The target is a PIN domain-containing protein from Bacteroidota.

Its sequence: MQKVILDTNVIVSALISKGPPWEILFDIVLEHKVKICISDLVLEEYVEVLSRDKFAKFKDFKANSDFIIAIIADLAIVKQPDVEINILQDKNDNKFLELAETVDADFIITGNTKHFYIDSFRETKIVTPSEYLENYRP

Our starting nanobody, numbered sequentially along the chain: QWQLVESGGGLVQAGGSLRLSCTASGFTVSSTVMGWYRQTAGNEREWVAFIKKDDRTIYADSVKGRFTISRDNAKNTVYLQMNSLKPEDTAVYYCAARRRDDRSISWGQGTPVTVSS

Co-folded model of the target and the binder:
Amino acid sequence: MQKVILDTNVIVSALISKGPPWEILFDIVLEHKVKICISDLVLEEYVEVLSRDKFAKFKDFKANSDFIIAIIADLAIVKQPDVEINILQDKNDNKFLELAETVDADFIITGNTKHFYIDSFRETKIVTPSEYLENYRP
Amino acid sequence: QWQLVESGGGLVQAGGSLRLSCTASGFTVSSTVMGWYRQTAGNEREWVAFIKKDDRTIYADSVKGRFTISRDNAKNTVYLQMNSLKPEDTAVYYCAARRRDDRSISWGQGTPVTVSS
């Protein structure tokens, strides 16, 4: 079974509109077709970003965010990296590489290639939601 | 037209128990994720419990071990059994159903629960 890591932007996009991020989160991750992986730092970023006031304009965003965080925390593989990785310029994004190393992740799924300007990290593929759905469906 | 009707709220002394009911119409409770939220004055709604389509349940830390969510598919009803109630559990309790697109929530009107010390 694939081990996947979701960039926070994928969760945000899934809660705002129906599209590839939505399909990955609701039809694949929440349906237990893959193993989502988190660390405390990654989960903290999910909570922080999803709580920002700019999302209050979307109906039921707070309640949906609470649900998604609760479901992910319940079903995820939880590991705490003890390695430091400093490849990406945005230090906040290196936590995803640290997690990927720690869990031997198959994919990091991200909609923002500017932050992840590499195609892979060791054996982990770094892919967009559309690319994941087209080429790597479980 | 999805509709949710909560019942079973009321006044209870600390340490007591209440059972909330949420009867659905327009859809089957077994085909959706159902949940309970609660809201105190001046605060946003907070989640309490979810029951997933496969009947697995998830609880907020503040209620874990005291509250039980369950589903009766024959009655199209979801329950929240609340035991060992504390004054901090005083709130309006809302039943929630996640709509097909999972970004839309159908809410009940709420049932008030007051726990006196």
């Amino acid at each position: 079974m694939q081990k996947v890591i979701l960039d926070t932007n994928v969760i945000v996009s899934a809660l705002i509109s129906k599209g590839p991020p939505w399909e990955i989160l609701f039809d694949i991750v929440l349906e237990h077709k893959v193993k989502i992986c988190i660390s405390d730092l990654v989960l903290e970023e999910y909570v922080e970003v999803l709580s920002r006031d700019k999302f209050a304009k979307f109906k039921d965003f707070k309640a949906n965010s609470d649900f998604i965080i609760a479901i992910i925390a319940d079903l995820a593989i939880v590991k705490q990296p003890d390695v430091e990785i400093n490849i990406l310029q945005d230090k906040n994004d290196n936590k995803f590489l640290e997690l990927a190393e720690t869990v031997d992740a198959d994919f990091i799924i991200t909609g923002n290639t500017k932050h992840f300007y590499i195609d892979s990290f060791r054996e982990t593929k770094i892919v967009t939601p559309s690319e994941y759905l087209e080429n790597y469906r479980p | 037209q999805w509709q949710l009707v909560e019942s079973g709220g009321g006044l209870v002394q600390a340490g007591g128990s209440l059972r909330l009911s949420c009867t659905a119409s327009g859809f089957t409770v077994s085909s959706t994720v159902m949940g309970w939220y609660r809201q105190t004055a001046g605060n946003e709604r907070e989640w309490v419990a979810f029951i997933k389509k496969d009947d697995r349940t998830i609880y907020a830390d503040s209620v874990k071990g005291r509250f039980t969510i369950s589903r009766d598919n024959a009655k199209n009803t979801v329950y929240l059994q609340m035991n060992s109630l504390k004054p901090e559990d005083t709130a309006v309790y809302y039943c929630a159903a996640r709509r097909r697109d999972d970004r839309s929530i159908s809410w009940g009107q709420g049932t008030p629960v007051t726990v006196s010390s």

Every structure and outcome here comes from prediction rather than experiment.

## Candidate 1

Following R103Y and I105Y, both in CDR3, this binder is predicted to bind more weakly than the start. Arg103 lies against the target's Leu15, Ile16 and Ser17, whereas tyrosine trades the first two for Lys18 and Trp22. Tyr105 keeps isoleucine's contacts and adds a hydrogen bond to the target's Ala63 backbone. We cannot separate the two effects. The start remains our template, the best design so far, on which we build next.

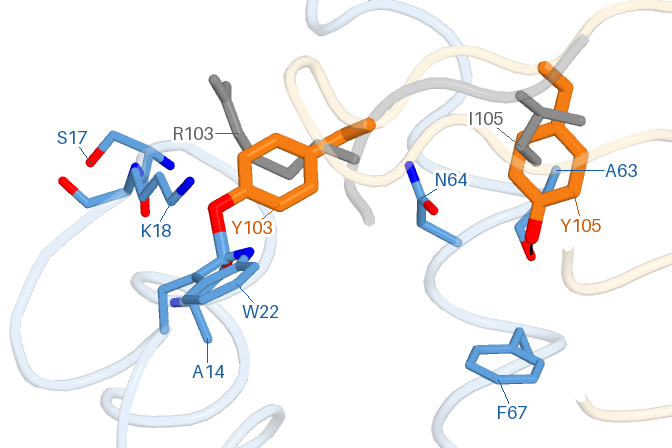
R103Y and I105Y, old side chains gray and new ones orange, with target residues including Trp22 and Ala63 in blue. Dashes in these pictures mark polar contacts in a single prediction; the text goes by what most predictions agree on, which may be fewer bonds.

## Candidate 2

With K52L included in CDR2, we expect the binder to outbind the template. Lys52 touches the target's Ile71 and forms a salt bridge with Asp74. Leucine keeps Ile71 and reaches Phe67, while the binder's Arg56 takes over the bridge. The likely benefit is more hydrophobic packing with the target's charge still paired. K52L joins the template.

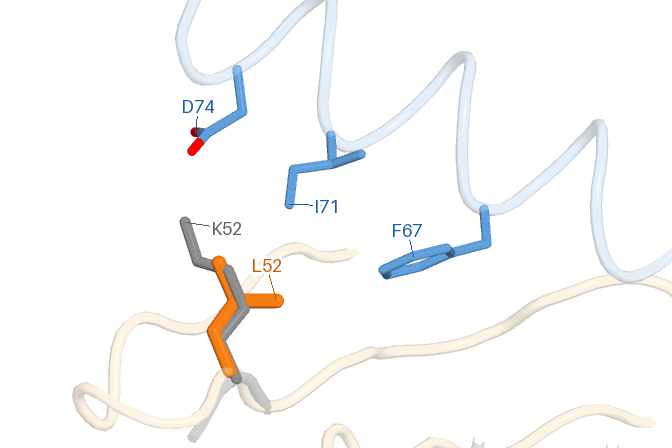
K52L beside target residues Phe67, Ile71 and Asp74.

## Candidate 3

With S104T introduced in CDR3, predicted affinity holds about steady. Serine only grazes the target's Asp60, and threonine finds no lasting partner, so there seems to be little at stake for either. We keep the template.

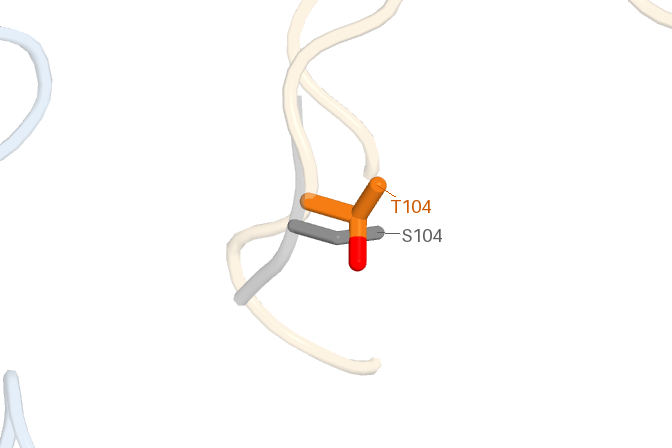
S104T, with no target residue near enough to draw.

## Candidate 4

I58F in CDR2 and R98K in CDR3 appear to impair modelled binding severely. Ile58 spans Ala70, Ile71 and Asp74 on a target helix, but phenylalanine touches only Asp74, perhaps because its rigid ring fits poorly. Lys98 preserves arginine's contacts with the target's Phe26, Asn64 and Phe67. That points toward position 58, though neither mutation is tested alone. Both are dropped.

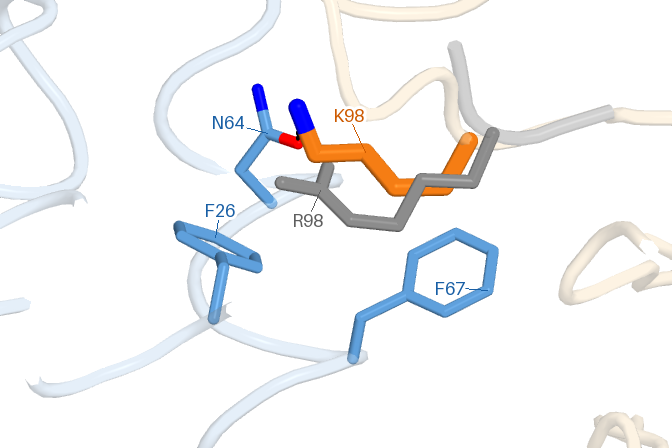
R98K among target residues Phe26, Asn64 and Phe67.

## Candidate 5

Following I58M and R103Y, this binder is predicted to bind about as strongly as the template. Flexible methionine covers the same helical patch as isoleucine. Tyr103 rests on the target's Trp22 and Phe26, giving up Leu15, Ser17 and a backbone hydrogen bond to Asn64. Gains and losses may cancel, and the template stays.

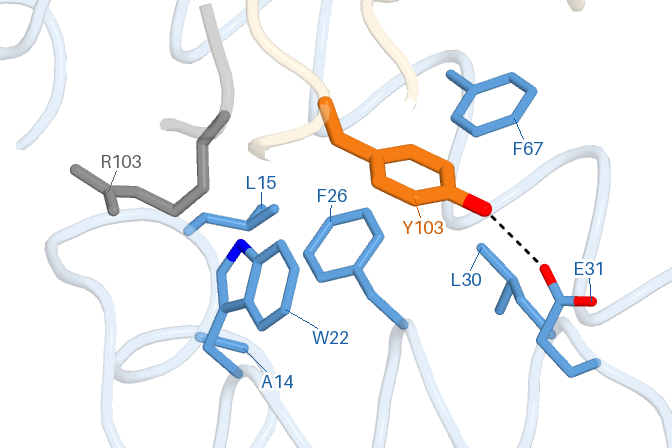
R103Y with target residues including Leu15, Trp22 and Phe26.

## Candidate 6

With F50W and D54L included in CDR2, we expect the binder to fall far below the template. Phe50 normally sits against the target's Phe67 and Ala70, while Asp54 just brushes its His32. This variant cannot be placed reliably, so we have no new contacts to read. Position 50 may need phenylalanine's particular shape, but that is an inference. Neither mutation is kept.

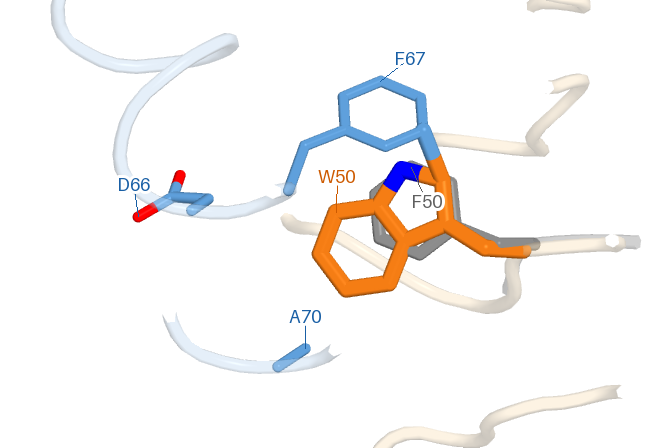
F50W near target residues Asp66, Phe67 and Ala70.

## Candidate 7

With F50R and R103K introduced, predicted affinity falls sharply. Again, no trustworthy binding arrangement emerges. Arg50 would bring a charge to the target's nonpolar Phe67 and Ala70, which is plausibly costly. We cannot tell whether Lys103 retains arginine's hold on the target's Leu15, Ser17 and Trp22. The template stands.

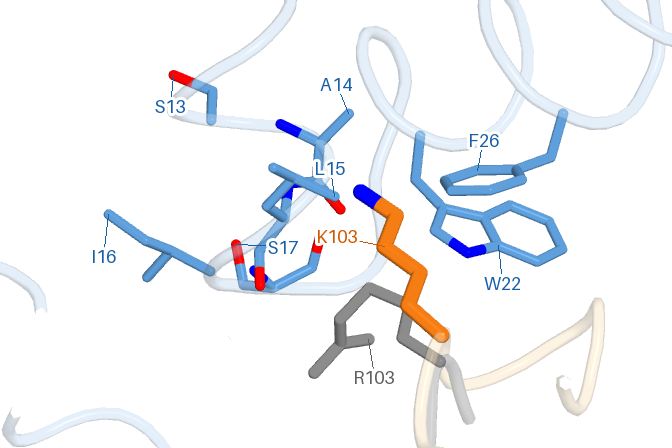
R103K laid onto the earlier design's pose, near target residues including Leu15, Ser17 and Trp22.

## Candidate 8

D54R in CDR2 and D101S in CDR3 appear to weaken computed binding greatly. The two aspartates only skim the target's His32 and Lys18, and their replacements hardly engage either. Elsewhere, the binder's Leu52, Arg56 and Arg103 lose the target's Phe67, His32 and Ser17, respectively. The shift toward positive charge might matter, but the local contacts do not explain so large a drop. We discard both.

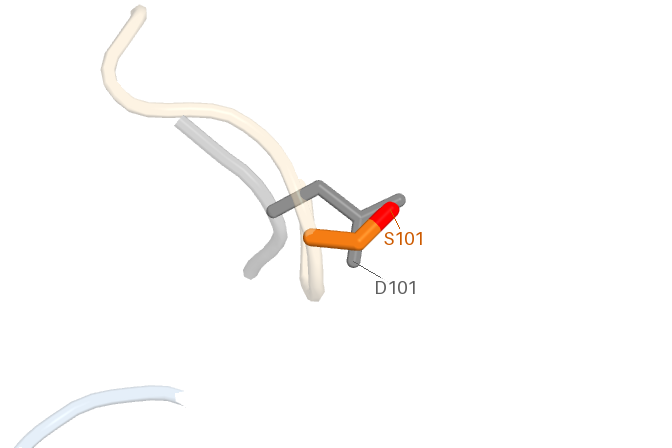
D101S, with the old binder laid onto the new pose and no target residue close enough to show.

## Candidate 9

Following F50L and R98F, this binder is predicted to bind far more weakly. Leu50 keeps the target's Phe67 but exchanges Ala70 for Ile71. Phe98 nestles against the target's Phe26, Asn64 and Phe67, without arginine's hydrogen bond. The binder's Trp47 and Leu52 also lose packing, so Phe50 may help seat its neighbours. The template is unchanged.

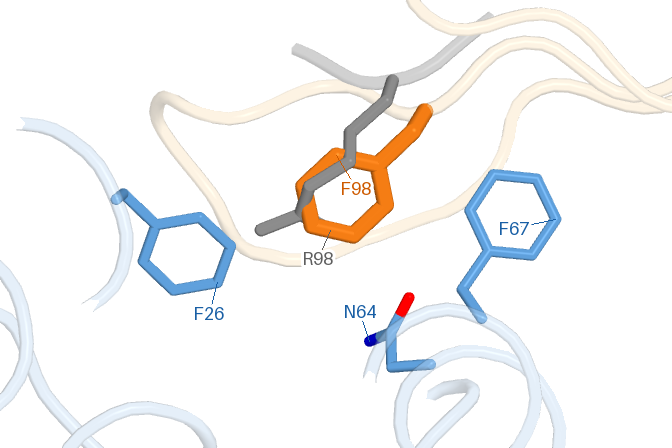
R98F with target residues Phe26, Asn64 and Phe67.

## Candidate 10

As long as L52K and I58L are included, we expect the binder to underperform the template. Lys52 regains its salt bridge to the target's Asp74 but lets go of Phe67, while Leu58 keeps isoleucine's partners. This agrees with the preference for leucine at 52 in candidate 2, although I58L may contribute. We keep neither.

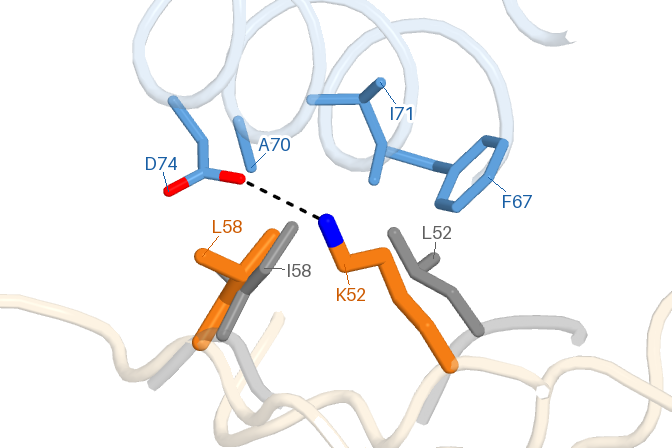
L52K and I58L facing target residues Phe67, Ala70, Ile71 and Asp74.

## Candidate 11

With V33P introduced in CDR1 and R103Q in CDR3, predicted affinity rises. Proline touches the target's Phe67, as valine does, and may stiffen its loop. Gln103 settles on the target's Trp22 and Phe26, leaving Leu15, Ser17 and Asn64. The binder's Phe50 and Trp107 gain packing on the target's Asp66 and Asp60, respectively. Credit belongs to the pair, and both enter the template.

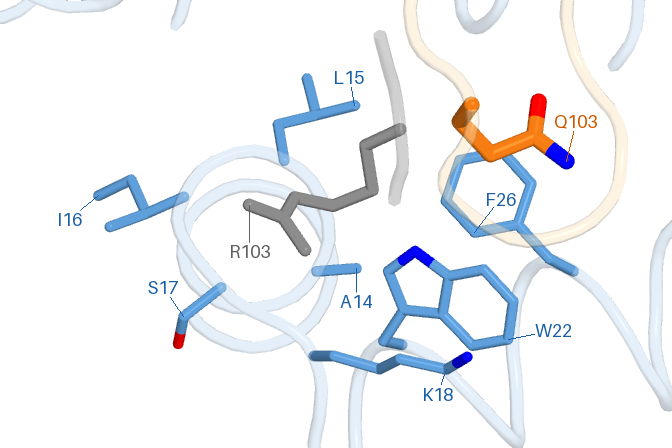
R103Q with target residues including Leu15, Ser17, Trp22 and Phe26.

## Candidate 12

R56N in CDR2 and Q103K in CDR3 appear to impair modelled binding badly. At 56, the salt bridge to the target's Asp74 becomes a neutral hydrogen bond. Lys103 leaves the target's Trp22 and Phe26 for Leu15, Ile16 and Ser17, and framework contacts with its Lys62 disappear. New polar contacts from CDR3 apparently fail to compensate, and we retain the template.

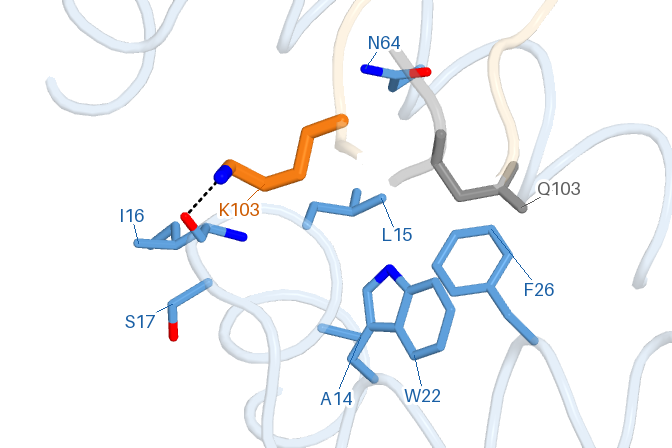
Q103K with target residues including Leu15, Ile16, Trp22 and Asn64.

## Candidate 13

Following R100G and D101P in CDR3, this binder is predicted to bind more weakly. Glycine removes Arg100's salt bridge to the target's Glu31. Pro101 leans on the target's Trp22, replacing a backbone hydrogen bond to Lys18. Either the lost polar contacts or altered loop flexibility could be responsible. Both mutations are set aside.

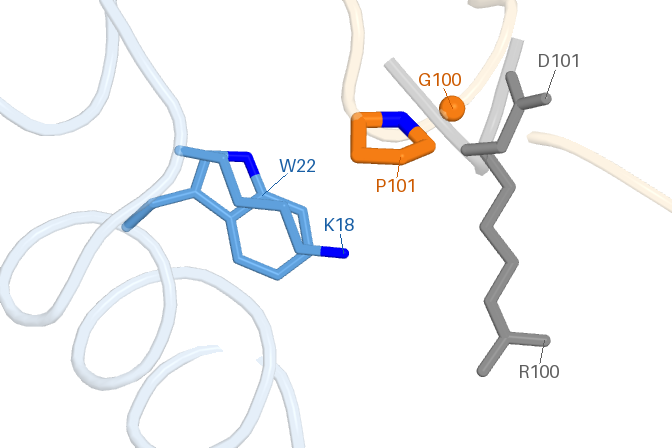
R100G and D101P near target residues Lys18 and Trp22, with the old binder laid onto the new pose.

## Candidate 14

With I58V and the CDR3 mutation D102I included, we expect the binder to trail the template. The shorter Val58 no longer reaches the target's Ala70. Asp102 only glances off the target's Trp22, and isoleucine makes no stable contact there, so we may be adding hydrophobic surface without burying it. Despite new polar contacts elsewhere, the template stays.

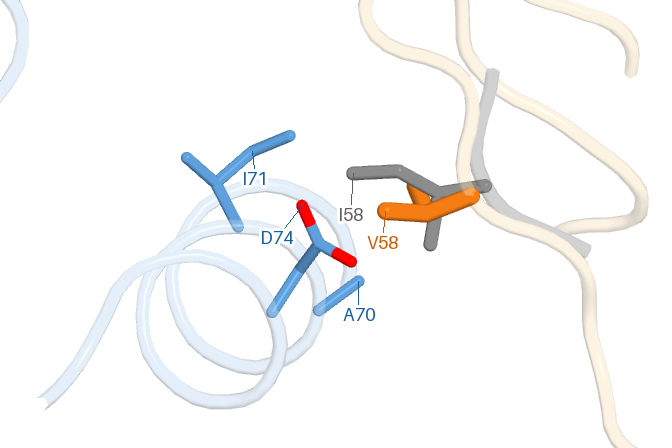
I58V beside target residues Ala70, Ile71 and Asp74.

## Candidate 15

With R56H and R98F introduced, predicted affinity rises. His56 replaces the salt bridge to the target's Asp74 with a hydrogen bond and also lies against Leu75, which asparagine does not do in candidate 12. Phe98 keeps the target's Phe67 but loses the hydrogen bond to Asn64, and the binder's Pro33 gains the target's Phe26. Both mutations join the template. Their individual shares are unknown, but F50L now looks the likelier problem in candidate 9.

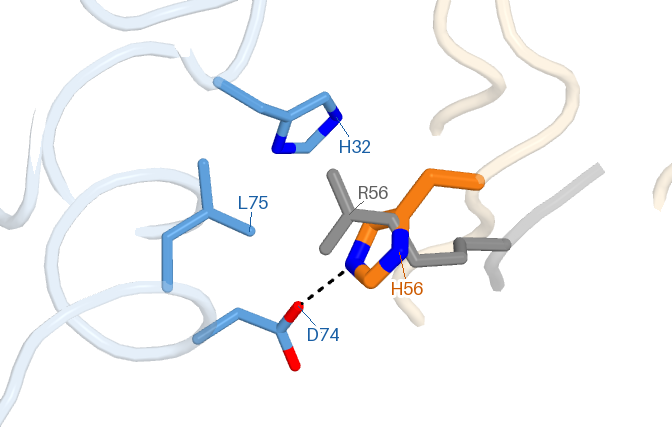
R56H with target residues His32, Asp74 and Leu75.

## Candidate 16

L52T and R100L appear to damage computed binding heavily. In the template, Leu52 covers the target's Phe67 and Ile71, and Arg100 pairs with its Asp27. Threonine offers less nonpolar surface, and leucine cannot form a salt bridge. Either could matter, but the modelled complex is too uncertain to show new contacts. We drop both.

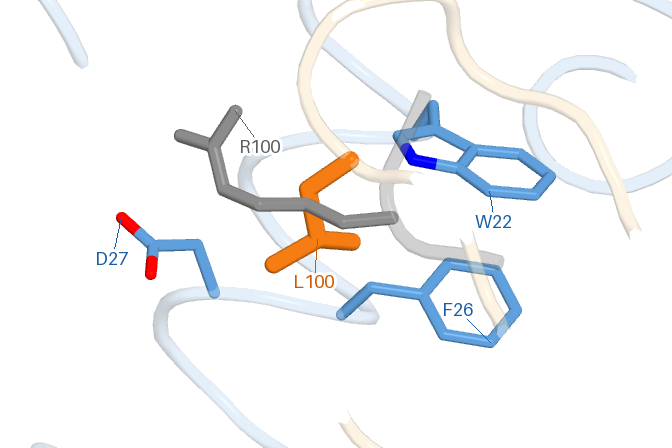
R100L near target residues Trp22, Phe26 and Asp27.

## Candidate 17

Following R99K and I105L in CDR3, this binder is predicted to bind more weakly. Position 99 loses its backbone hydrogen bond to the target's Trp22. Leu105 holds the target's Asp60 but releases Ala63 and Asn64. Even conservative swaps seem able to disturb this loop's fit, and neither is kept.

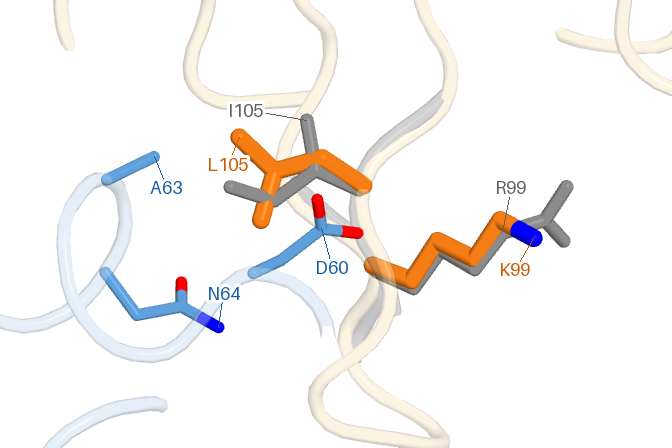
R99K and I105L, with target residues Asp60, Ala63 and Asn64.

## What the predictions favor

Our best design is candidate 15, carrying V33P, K52L, R56H, R98F and R103Q. It is predicted to bind far better than the start, through a confidently modelled interface.

Its sequence: QWQLVESGGGLVQAGGSLRLSCTASGFTVSSTPMGWYRQTAGNEREWVAFILKDDHTIYADSVKGRFTISRDNAKNTVYLQMNSLKPEDTAVYYCAAFRRDDQSISWGQGTPVTVSS

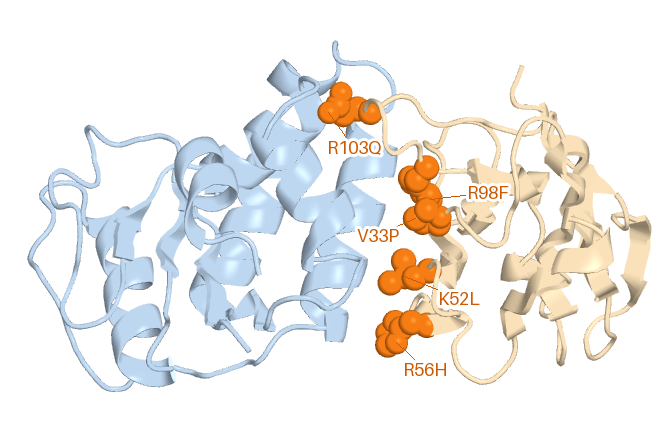
The final complex, target pale blue and binder pale orange, with side chains that differ from the start as orange spheres.

So what does this target want? The predictions favor hydrophobic cover for its Phe67, Ala70 and Ile71, supplied by the binder's Pro33, Phe50, Leu52, Ile58 and Phe98. Leucine at 52 is the only gain demonstrated alone, and methionine seems tolerable at 58. The binder's Tyr37, Trp47, Ile105 and Trp107 extend the interface across the target's Asp60, Ala63 and Asp66.

Around that core, the predictions favor polar side chains that also pack. The binder's Lys53, Asp54, His56 and Arg100 meet the target's Glu31, His32, Asp74 and Asp27, respectively, and its neutral Gln103 lies against the target's Trp22.

The warnings come from paired mutations, so treat them as tentative. The predictions disfavor replacing the binder's Phe50, making 52 polar, putting a ring or a shorter side chain at 58, and giving up the salt bridge at 100.